The target is a helix-turn-helix domain protein from Planctomycetaceae.

Target sequence: MPEQHGFDTSLLLTVEQVAQLLQVSPRSVWRLRSAGDLPKPVKIGGAVRWIGEELRHWIASGCPKPT

Starting nanobody, numbered sequentially along the chain: QVQLVESGGGLVQAGGSLRLSCAASGRTSSIIIIGWFRQAPGKEREIVGAIFIGFGSPYYADSVRGRVTISRDYAQNTVYLQMNSLKPEDTAVYYCAALAISRSSGGPDRNATIYWGQGTQVTVSS

In silico complex, binder last:
């Protein structure tokens, strides 16, 4: 499906892109989100996206459990 | 709830410079990203660059790398796009957009909305 909101994958990451970034499966990304082990995504319309800079910053910090 | 107004567009010769402004009003404290986009006739809208409010490095698209700078005037809720070494290929309508966190009752995700400005025309003549 084409991206409809204008912010592209360099800023707002899909679950597949997060999975690639973390080198895990998309299912693992959803599990980490449900467990509160990832920075919270944003929900735009019906689409769930992660802020790329937030994830990169989180990774650089050692992947701490978000609060 | 957020309004964005672009200004600073116009006609400029190739090799010239231009600074665009994006003035934000309304619930500006809810904004977490402000970005610049452009759309040339017959082409899809593309990102030019963006800044994250609070922290992070600005993002710039490869097509403009080294030629643009995004900066912010915190007191005026204004974001600027400085464009240098302009080329005819930069001719487009330039839009400002903001990703803002909506008021919500809670949940595991942050509800967000994208707000768009009306656009400002940039024309680069050879």
């Amino acid at each position: 499906m084409p991206e409809q909101h204008g912010f592209d994958t360099s800023l707002l990451l899909t679950v597949e892109q997060v999975a690639q970034l973390l080198q895990v499966s998309p299912r693992s990304v959803w599990r980490l989100r449900s467990a509160g082990d990832l920075p919270k995504p944003v929900k735009i319309g019906g689409a769930v996206r992660w802020i790329g800079e937030e994830l990169r910053h989180w990774i650089a910090s050692g992947c701490p459990k978000p609060t | 709830q957020v309004q964005l107004v672009e200004s600073g567009g116009g006609l400029v010769q190739a090799g010239g410079s231009l600074r665009l402004s994006c003035a934000a009003s309304g619930r500006t404290s809810s904004i977490i990203i402000i970005g610049w986009f452009r759309q040339a006739p017959g082409k899809e809208r593309e990102i030019v660059g963006a800044i994250f409010i609070g922290f992070g490095s600005p993002y710039y698209a490869d097509s403009v790398r080294g030629r643009v700078t995004i900066s912010r005037d915190y007191a005026q809720n204004t974001v600027y796009l400085q464009m240098n070494s302009l080329k005819p290929e930069d001719t487009a309508v330039y839009y400002c957009a903001a990703l803002a966190i909506s008021r919500s009752s809670g949940g595991p995700d942050r509800n967000a909305t994208i707000y768009w400005g009306q656009g400002t025309q940039v024309t680069v003549s050879s």

Structures and outcomes alike are computed rather than measured, with the effect of each swap inferred from how a model judges the predicted interface.

## Trial 1: CDR3

The first swap is p.Arg110Lys. Binder Arg110 forms a salt bridge with target Glu54, hydrogen-bonds to the Lys40 backbone, and lies against Lys40 and Val42. Its own backbone pairs with target Pro41 and Lys43.

The variant ranks level with the parent sequence (the best design so far), and only swaps that rank higher are carried forward. Lysine keeps just the backbone pairing, which suggests that this matters more than the arginine's side-chain contacts.

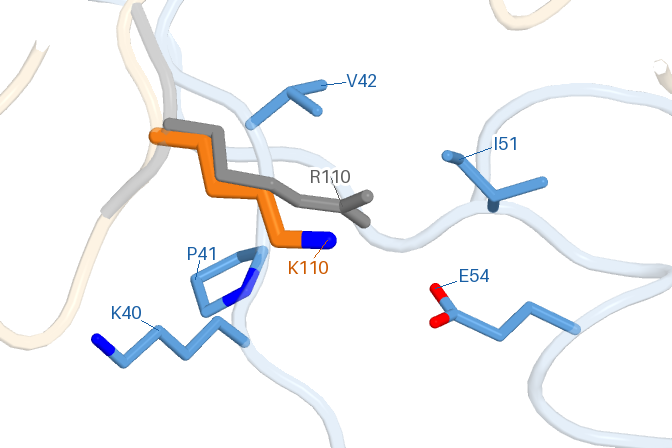
Position 110 in p.Arg110Lys beside target Lys40, Val42 and Glu54, with the old side chain gray, the new one orange and target residues blue. Dashes in these pictures mark polar contacts in a single prediction; the text goes by what most predictions agree on, which may be fewer bonds.

## Trial 2: CDR2

In p.Tyr59Ser, the binder gives up a tyrosine that hydrogen-bonds to target Ser10 and rests on Ser10 and Leu11.

Predicted affinity is essentially unchanged. Serine only grazes Leu11, so the ring and its hydrogen bond appear dispensable here.

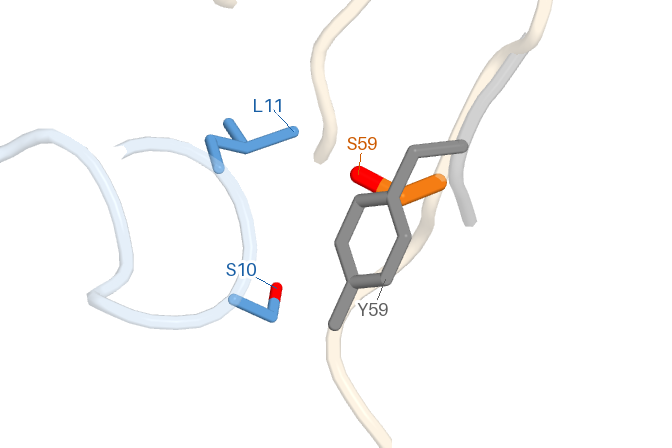
The swap p.Tyr59Ser beside target Ser10 and Leu11.

## Trial 3: CDR2 and CDR3

Next comes p.Phe55Leu/p.Arg110Ile/p.Asn111Ser. Binder Phe55 lies against target His57, Arg110 grips the Lys40 to Lys43 stretch, and Asn111 brushes Lys43.

This combination is less likely to bind, by the model. It yields no reliable placement on the target, so contacts cannot explain the result or single out a swap.

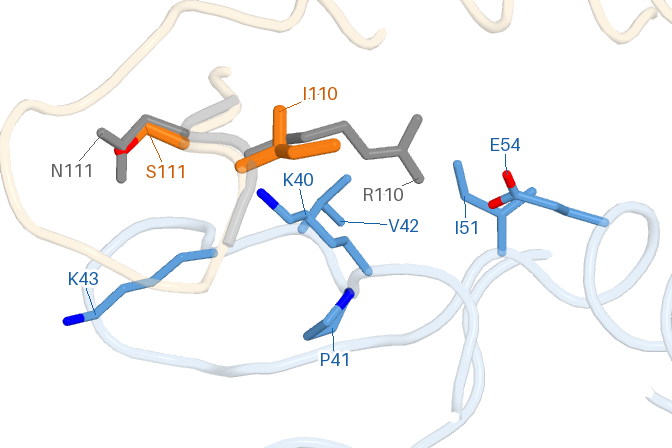
The swaps p.Arg110Ile/p.Asn111Ser with target Lys40 to Lys43 and Glu54.

## Trial 4: CDR2 and CDR3

The pair p.Phe52Tyr/p.Asp109Thr alters binder Phe52, which contacts target Ile51, and Asp109, which touches target Pro41 and forms a salt bridge with Arg33.

The variant is predicted to bind more tightly and becomes the parent sequence. Tyr52 hydrogen-bonds to the backbone of target Leu11 and Glu53 and nestles against both, as well as Ile51. Thr109 keeps Pro41 but loses the salt bridge. A hydroxyl that anchors the ring between two target segments is a plausible benefit, though neither swap is tested alone.

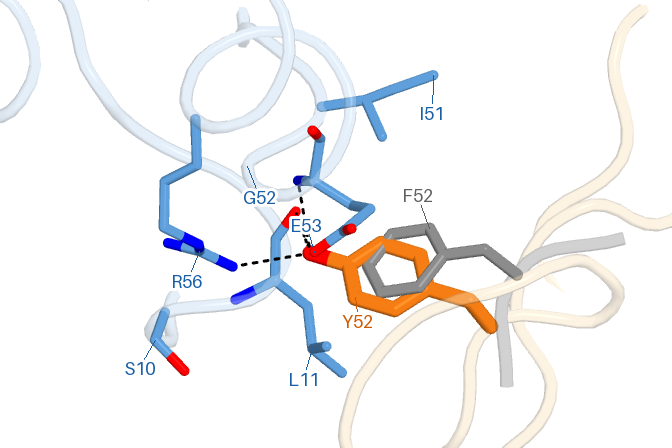
The swap p.Phe52Tyr among target Leu11, Ile51, Glu53 and Arg56.

## Trial 5: CDR2 and CDR3

In p.Phe55Arg/p.Ala112Gln, the binder residues replaced are Phe55, now only skimming target Glu53, and Ala112, whose backbone pairs with target Lys43.

The pair scores far below the parent sequence. Arg55 finds little to hold. Gln112 reaches target Ile44, but the backbone bond to Lys43 disappears, as does binder Ile114's contact with Ile44. The longer side chain may pry CDR3 away from this strand.

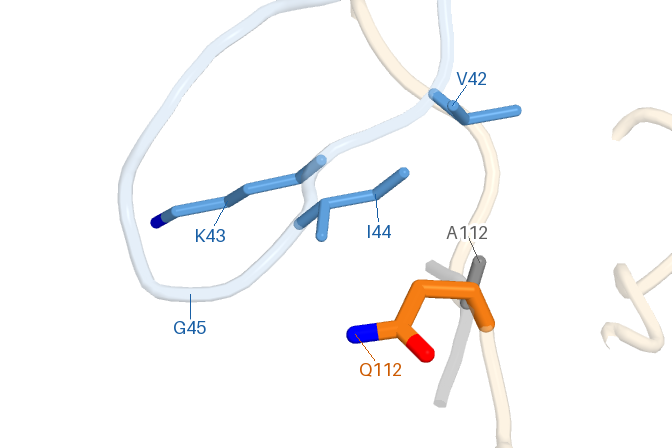
The swap p.Ala112Gln along target Val42, Lys43 and Ile44.

## Trial 6: all three CDRs

This trial makes p.Ile32Glu/p.Ser57Thr/p.Pro108Glu. Binder Ile32 sits on target Ile51, Ser57 grazes Leu11, and Pro108 lightly touches Arg33, Lys40 and Pro41.

Together the swaps are expected to enhance affinity, and all three enter the parent sequence. Glu108 restores a salt bridge to target Arg33, while Thr57 still only grazes Leu11. Glu32 lands near the like charge of target Glu54. The new bridge may outweigh that repulsion, but the contributions are not separated.

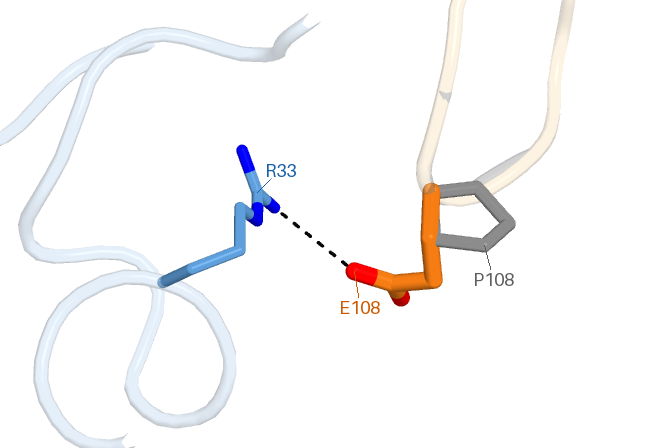
The swap p.Pro108Glu beside target Arg33.

## Trial 7: CDR1 and CDR3

With p.Ile34Leu/p.Gly35Gln/p.Asn111Tyr, three largely idle binder positions change. Ile34 has no lasting contact, Gly35 just reaches target Phe7, and Asn111 brushes Lys43.

The result ranks much lower. Leu34 stays out of contact, Gln35 meets target Phe7 and Asp8 and bonds to the Asp8 backbone, and Tyr111 leans on Lys43. However, binder Ala50 loses Phe7 and Ile114 loses Ile44. The glycine may leave room that Phe7 needs.

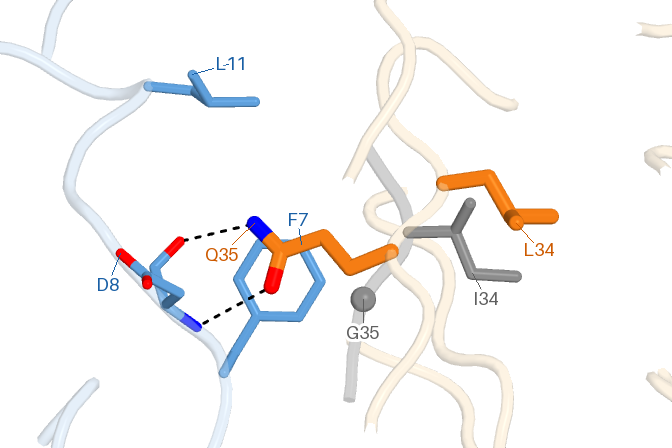
The swaps p.Ile34Leu/p.Gly35Gln near target Phe7, Asp8 and Leu11.

## Trial 8: CDR3

The single swap p.Gly107Trp replaces a binder glycine whose backbone hydrogen-bonds to target Lys40.

It scores about the same as the parent sequence. Tryptophan hardly reaches Lys40, the bond is gone, and binder Thr109 leaves target Pro41. This part of the loop seems exposed enough to accept bulk without profiting from it.

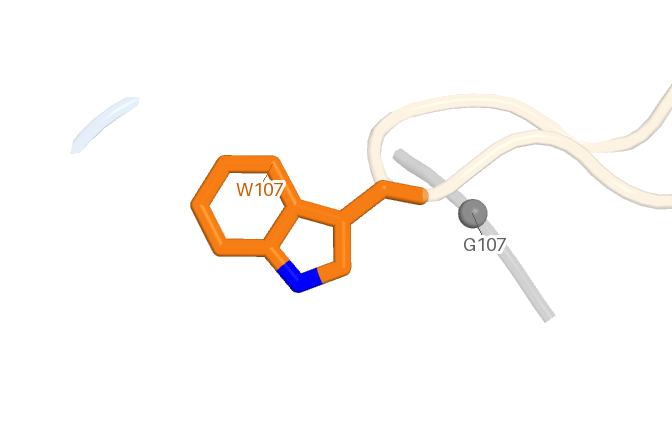
The swap p.Gly107Trp, with no target residue close enough to be drawn.

## Trial 9: CDR2 and CDR3

The swaps are p.Thr57Tyr/p.Leu99Phe/p.Gly107Asn. Binder Thr57 skims target Leu11, Leu99 fits against Leu12 and Ile44, and Gly107 bonds to Lys40.

Binding is predicted to be much weaker. Phe99 adds target Leu11 to its contacts, Asn107 hydrogen-bonds to Arg33, and Tyr57 grazes Glu53. Meanwhile binder Ile33 and Phe37 lose target Phe7 and Gly6, respectively. The larger ring at 99 may crowd this hydrophobic cluster, although the other swaps could share the blame.

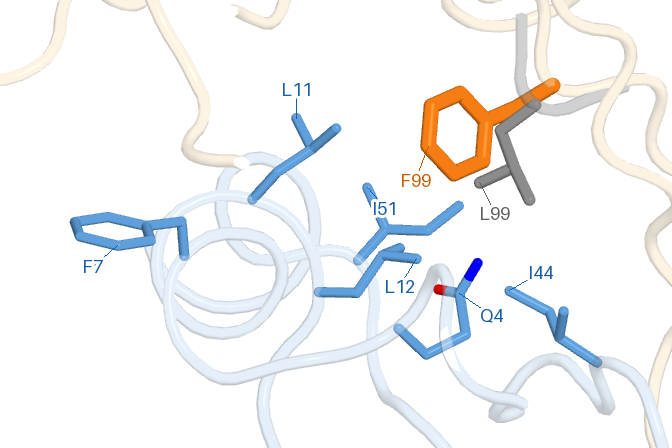
The swap p.Leu99Phe among target Phe7, Leu11, Leu12 and Ile44.

## Trial 10: CDR2 and CDR3

Three starting residues return in p.Tyr52Phe/p.Glu108Pro/p.Thr109Asp. Binder Tyr52 currently hydrogen-bonds to target Arg56 and the backbone of Leu11 and Glu53, Glu108 pairs with Arg33, and Thr109 touches Pro41.

The model finds this variant about as likely to bind as the parent sequence. Phe52 keeps the ring's packing without the hydrogen bonds, and Asp109 takes over the bridge to Arg33. The hydroxyl is thus not essential in this setting, and either loop position can apparently supply the acid.

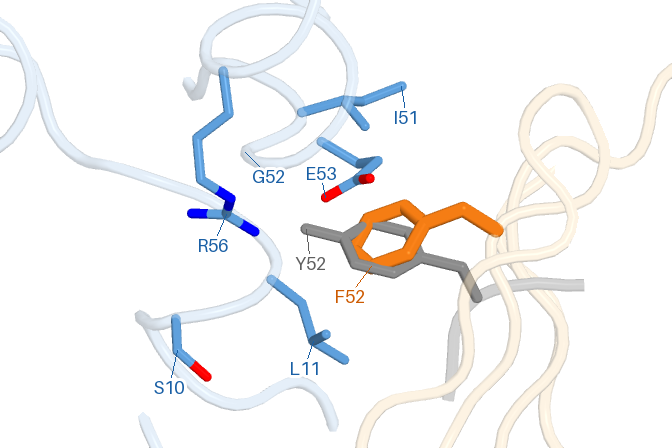
The swap p.Tyr52Phe with target Leu11, Ile51, Glu53 and Arg56.

## Trial 11: CDR2 and CDR3

In p.Tyr52Phe/p.Thr57Ser/p.Thr109Asn, the binder's hydrogen-bonding Tyr52 changes along with Thr57, near target Leu11, and Thr109, on target Pro41.

This set ranks lower than the parent sequence. Phe52 again packs without hydrogen bonds, Ser57 grazes target Glu53, and Asn109 holds nothing consistently. Since trial 10 tolerates Phe52, the cost may lie at 57 or 109, or in small losses adding up.

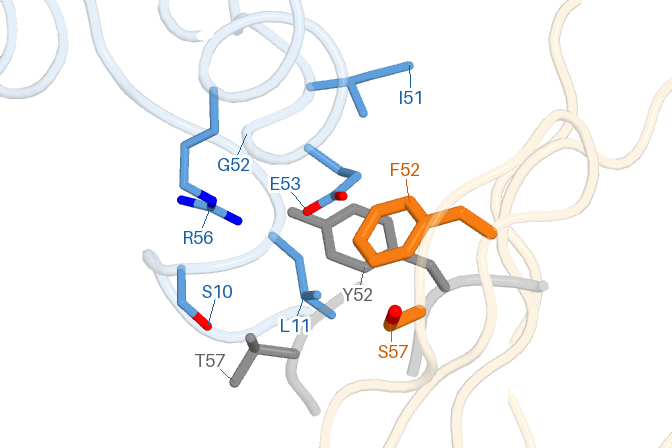
The swaps p.Tyr52Phe/p.Thr57Ser near target Leu11, Ile51 and Glu53.

## Trial 12: CDR3

The pair p.Ala97Asp/p.Arg110Ser replaces binder Ala97, which sits against target Phe7, and Arg110, with its salt bridge to Glu54 and backbone bonds to Pro41 and Lys43.

A large reduction in affinity is expected, and the binder shifts on the target. Asp97 scarcely touches Gly6 and Phe7, and Ser110 loses even the backbone pairing that lysine preserved. A charge beside Phe7 is probably costly, as is releasing the strand, and either could drive the drop.

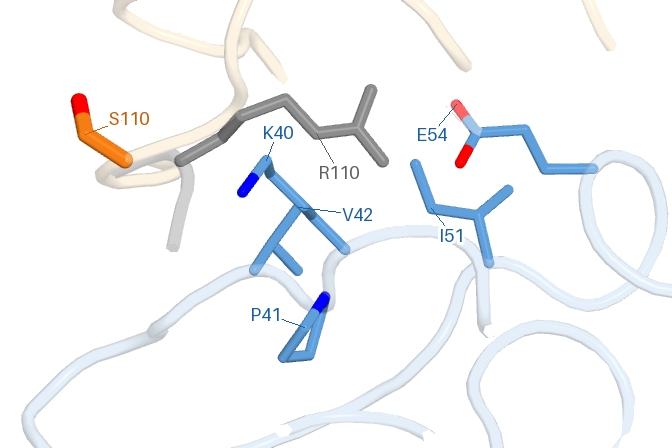
The swap p.Arg110Ser with target Lys40, Pro41, Val42 and Glu54.

## Trial 13: CDR2 and CDR3

Here the swaps are p.Thr57Asp/p.Ala98Gly/p.Ala112Leu. Binder Thr57 and Ala98 lightly touch target Leu11 and Phe7, respectively, and Ala112 pairs with the Lys43 backbone.

The variant scores far below the parent sequence. Leu112 keeps the backbone bond and adds target Val42 and Ile44, but the binder moves and its Ile33 and Ala50 leave Phe7. Bulk at 112 may again be disruptive. Alternatively, Asp57 may be repelled by the target Glu53 it grazes, or Gly98, now out of contact, may loosen the loop.

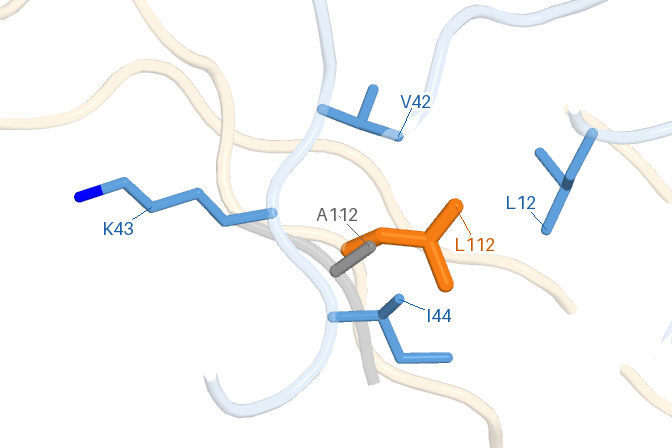
The swap p.Ala112Leu beside target Leu12, Val42, Lys43 and Ile44.

## Trial 14: CDR1 and CDR2

The swaps p.Ile33Phe/p.Tyr52His change binder Ile33, which contacts target Phe7 and Leu11, and Tyr52, which spans Leu11, Ile51 and Glu53.

The pair is predicted to bind more weakly. Phe33 keeps its neighbors and adds Ile51, whereas His52 retains only Glu53 and makes none of tyrosine's hydrogen bonds. The smaller, more polar ring probably fills this site less well, though Phe33 may also contribute.

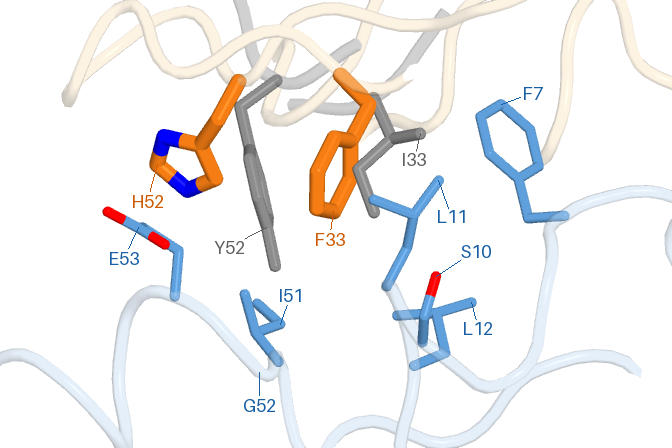
The swaps p.Ile33Phe/p.Tyr52His with target Phe7, Leu11, Ile51 and Glu53.

## Trial 15: CDR2

With p.Gly54Arg, a side chain appears at a binder position that has no lasting target contact.

The variant ranks higher and becomes the parent sequence. Arg54 forms a salt bridge with target Glu54, and binder Phe55 settles onto Glu53 and Glu54. Binder Glu32 also no longer sits close to that like charge. As the only swap, the arginine earns the credit, probably by complementing the acidic start of this target helix.

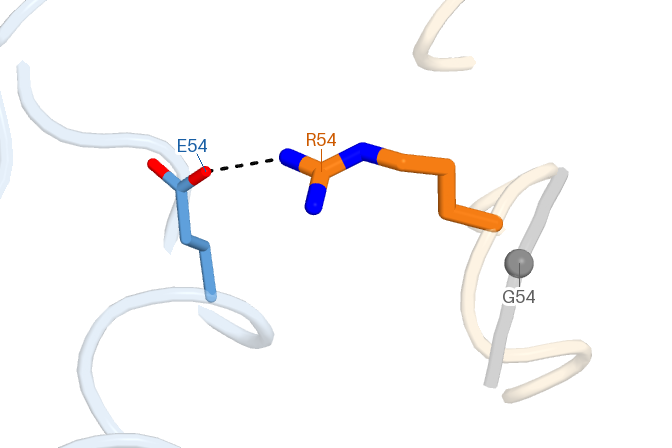
The swap p.Gly54Arg beside target Glu54, with the old binder laid onto the new pose.

## Trial 16: CDR2 and CDR3

The next set is p.Tyr52His/p.Ala97Trp/p.Glu108Arg. Binder Tyr52 hydrogen-bonds to target Leu11 and Arg56, Ala97 sits against Phe7, and Glu108 pairs with Arg33.

By the model, this variant is much less likely to bind. The binder is displaced: His52 holds only Glu53, Trp97 merely grazes Leu11, and Arg108 has no salt bridge. Binder Ile33 also loses target Phe7. Poorer packing at 52, crowding at 97 and a positive charge facing Arg33 are all plausible causes.

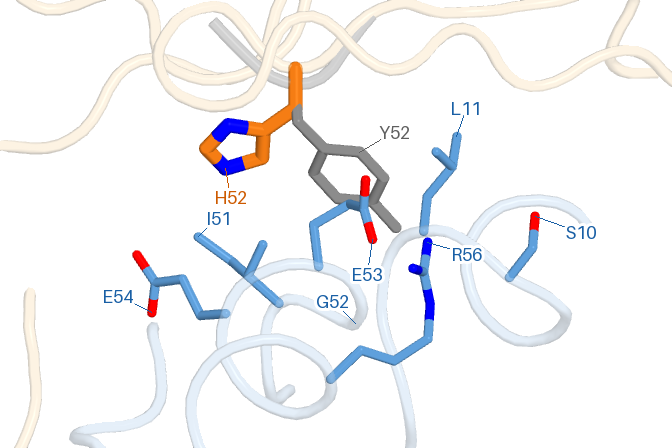
The swap p.Tyr52His among target Leu11, Ile51, Glu53 and Arg56.

## Trial 17: CDR1 and CDR2

In p.Gly35Tyr/p.Arg54Phe, the binder residues replaced are Gly35, just within reach of target Phe7, and Arg54, the partner of target Glu54.

The pair is expected to reduce affinity sharply. Phe54 finds no stable partner. Tyr35 contacts target Phe7 and Leu11, but the binder repositions and its Ile33 and Leu99 lose Phe7. As in trial 7, filling the space at 35 seems to displace other contacts, here on top of a lost salt bridge.

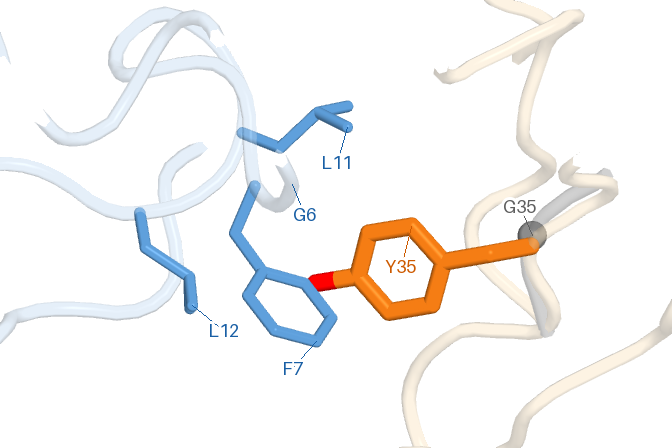
The swap p.Gly35Tyr beside target Gly6, Phe7, Leu11 and Leu12.

## Trial 18: CDR3

The pair p.Thr109Trp/p.Ile114Leu alters binder Thr109, on target Pro41, and Ile114, on target His5 and Phe7.

The ranking stays about the same. Trp109 keeps Pro41 and adds Lys43, while Leu114 keeps Phe7 and loses His5. Both positions seem accommodating, though a gain and a loss could be canceling.

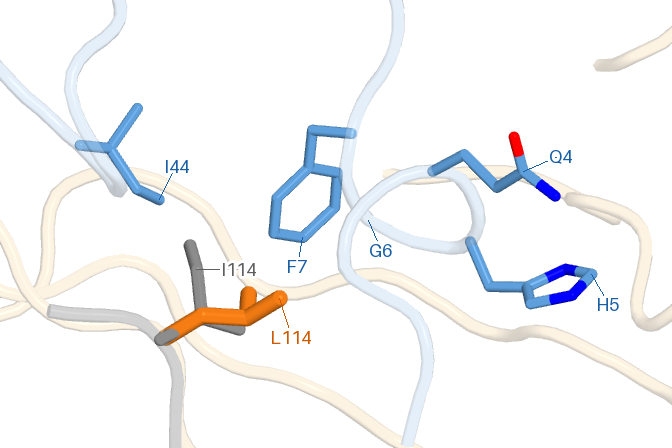
The swap p.Ile114Leu near target His5, Phe7 and Ile44.

## Trial 19: CDR2

The swap p.Arg54Asp reverses the charge of the binder residue that forms a salt bridge with target Glu54.

It is predicted to bind much more weakly. Asp54 makes no lasting contact, and binder Tyr52 loses target Gly52. Beyond forfeiting the bridge, aspartate is probably repelled by target Glu53 and Glu54.

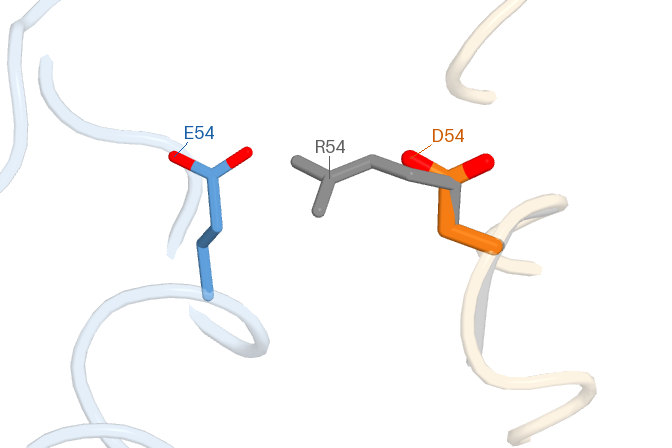
The swap p.Arg54Asp beside target Glu54.

## The resulting design

The best design overall comes from trial 15 and ranks far higher than the starting nanobody, with a confidently predicted interface. It carries p.Ile32Glu/p.Phe52Tyr/p.Gly54Arg/p.Ser57Thr/p.Pro108Glu/p.Asp109Thr.

Final sequence: QVQLVESGGGLVQAGGSLRLSCAASGRTSSIEIIGWFRQAPGKEREIVGAIYIRFGTPYYADSVRGRVTISRDYAQNTVYLQMNSLKPEDTAVYYCAALAISRSSGGETRNATIYWGQGTQVTVSS

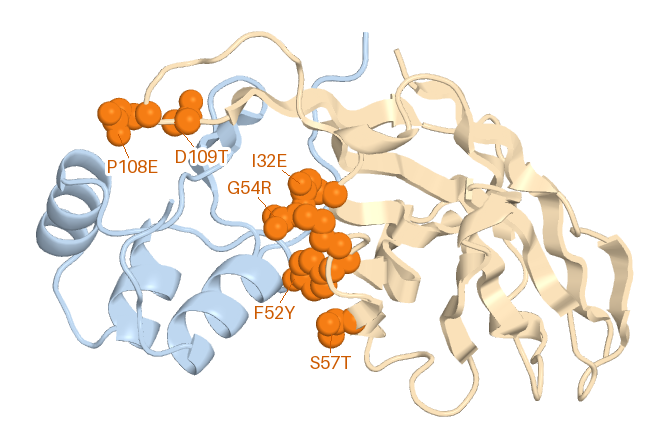
The whole final complex, with the target pale blue, the binder pale orange and the side chains that differ from the start as orange spheres.

## What the target asks of a binder

The predictions favor a snug hydrophobic seat for target Phe7, Leu11, Leu12 and Ile44, built from binder Ile33, Phe37, Ala50, Ala97, Leu99 and Ile114. Binder positions 35, 97 and 112 appear to need small residues. Every variant that enlarges one ranks far lower, though always with other swaps present. New contacts do not compensate when binder Ile33 loses target Phe7.

Along target Pro41 to Lys43, the predictions favor backbone pairing from binder positions 110 and 112, with arginine or lysine at 110. At binder 52 they favor a tyrosine or phenylalanine ring between target Leu11, Ile51 and Glu53, rather than histidine. Binder positions 59 and 107 look forgiving.

The best-supported charge preference is arginine at binder 54, facing target Glu54. An acid at binder 108 or 109 suits target Arg33, though that evidence is less direct. The predictions argue against an acid at binder 54 and, more tentatively, against a positive charge facing target Arg33 or any charge or added bulk beside target Phe7.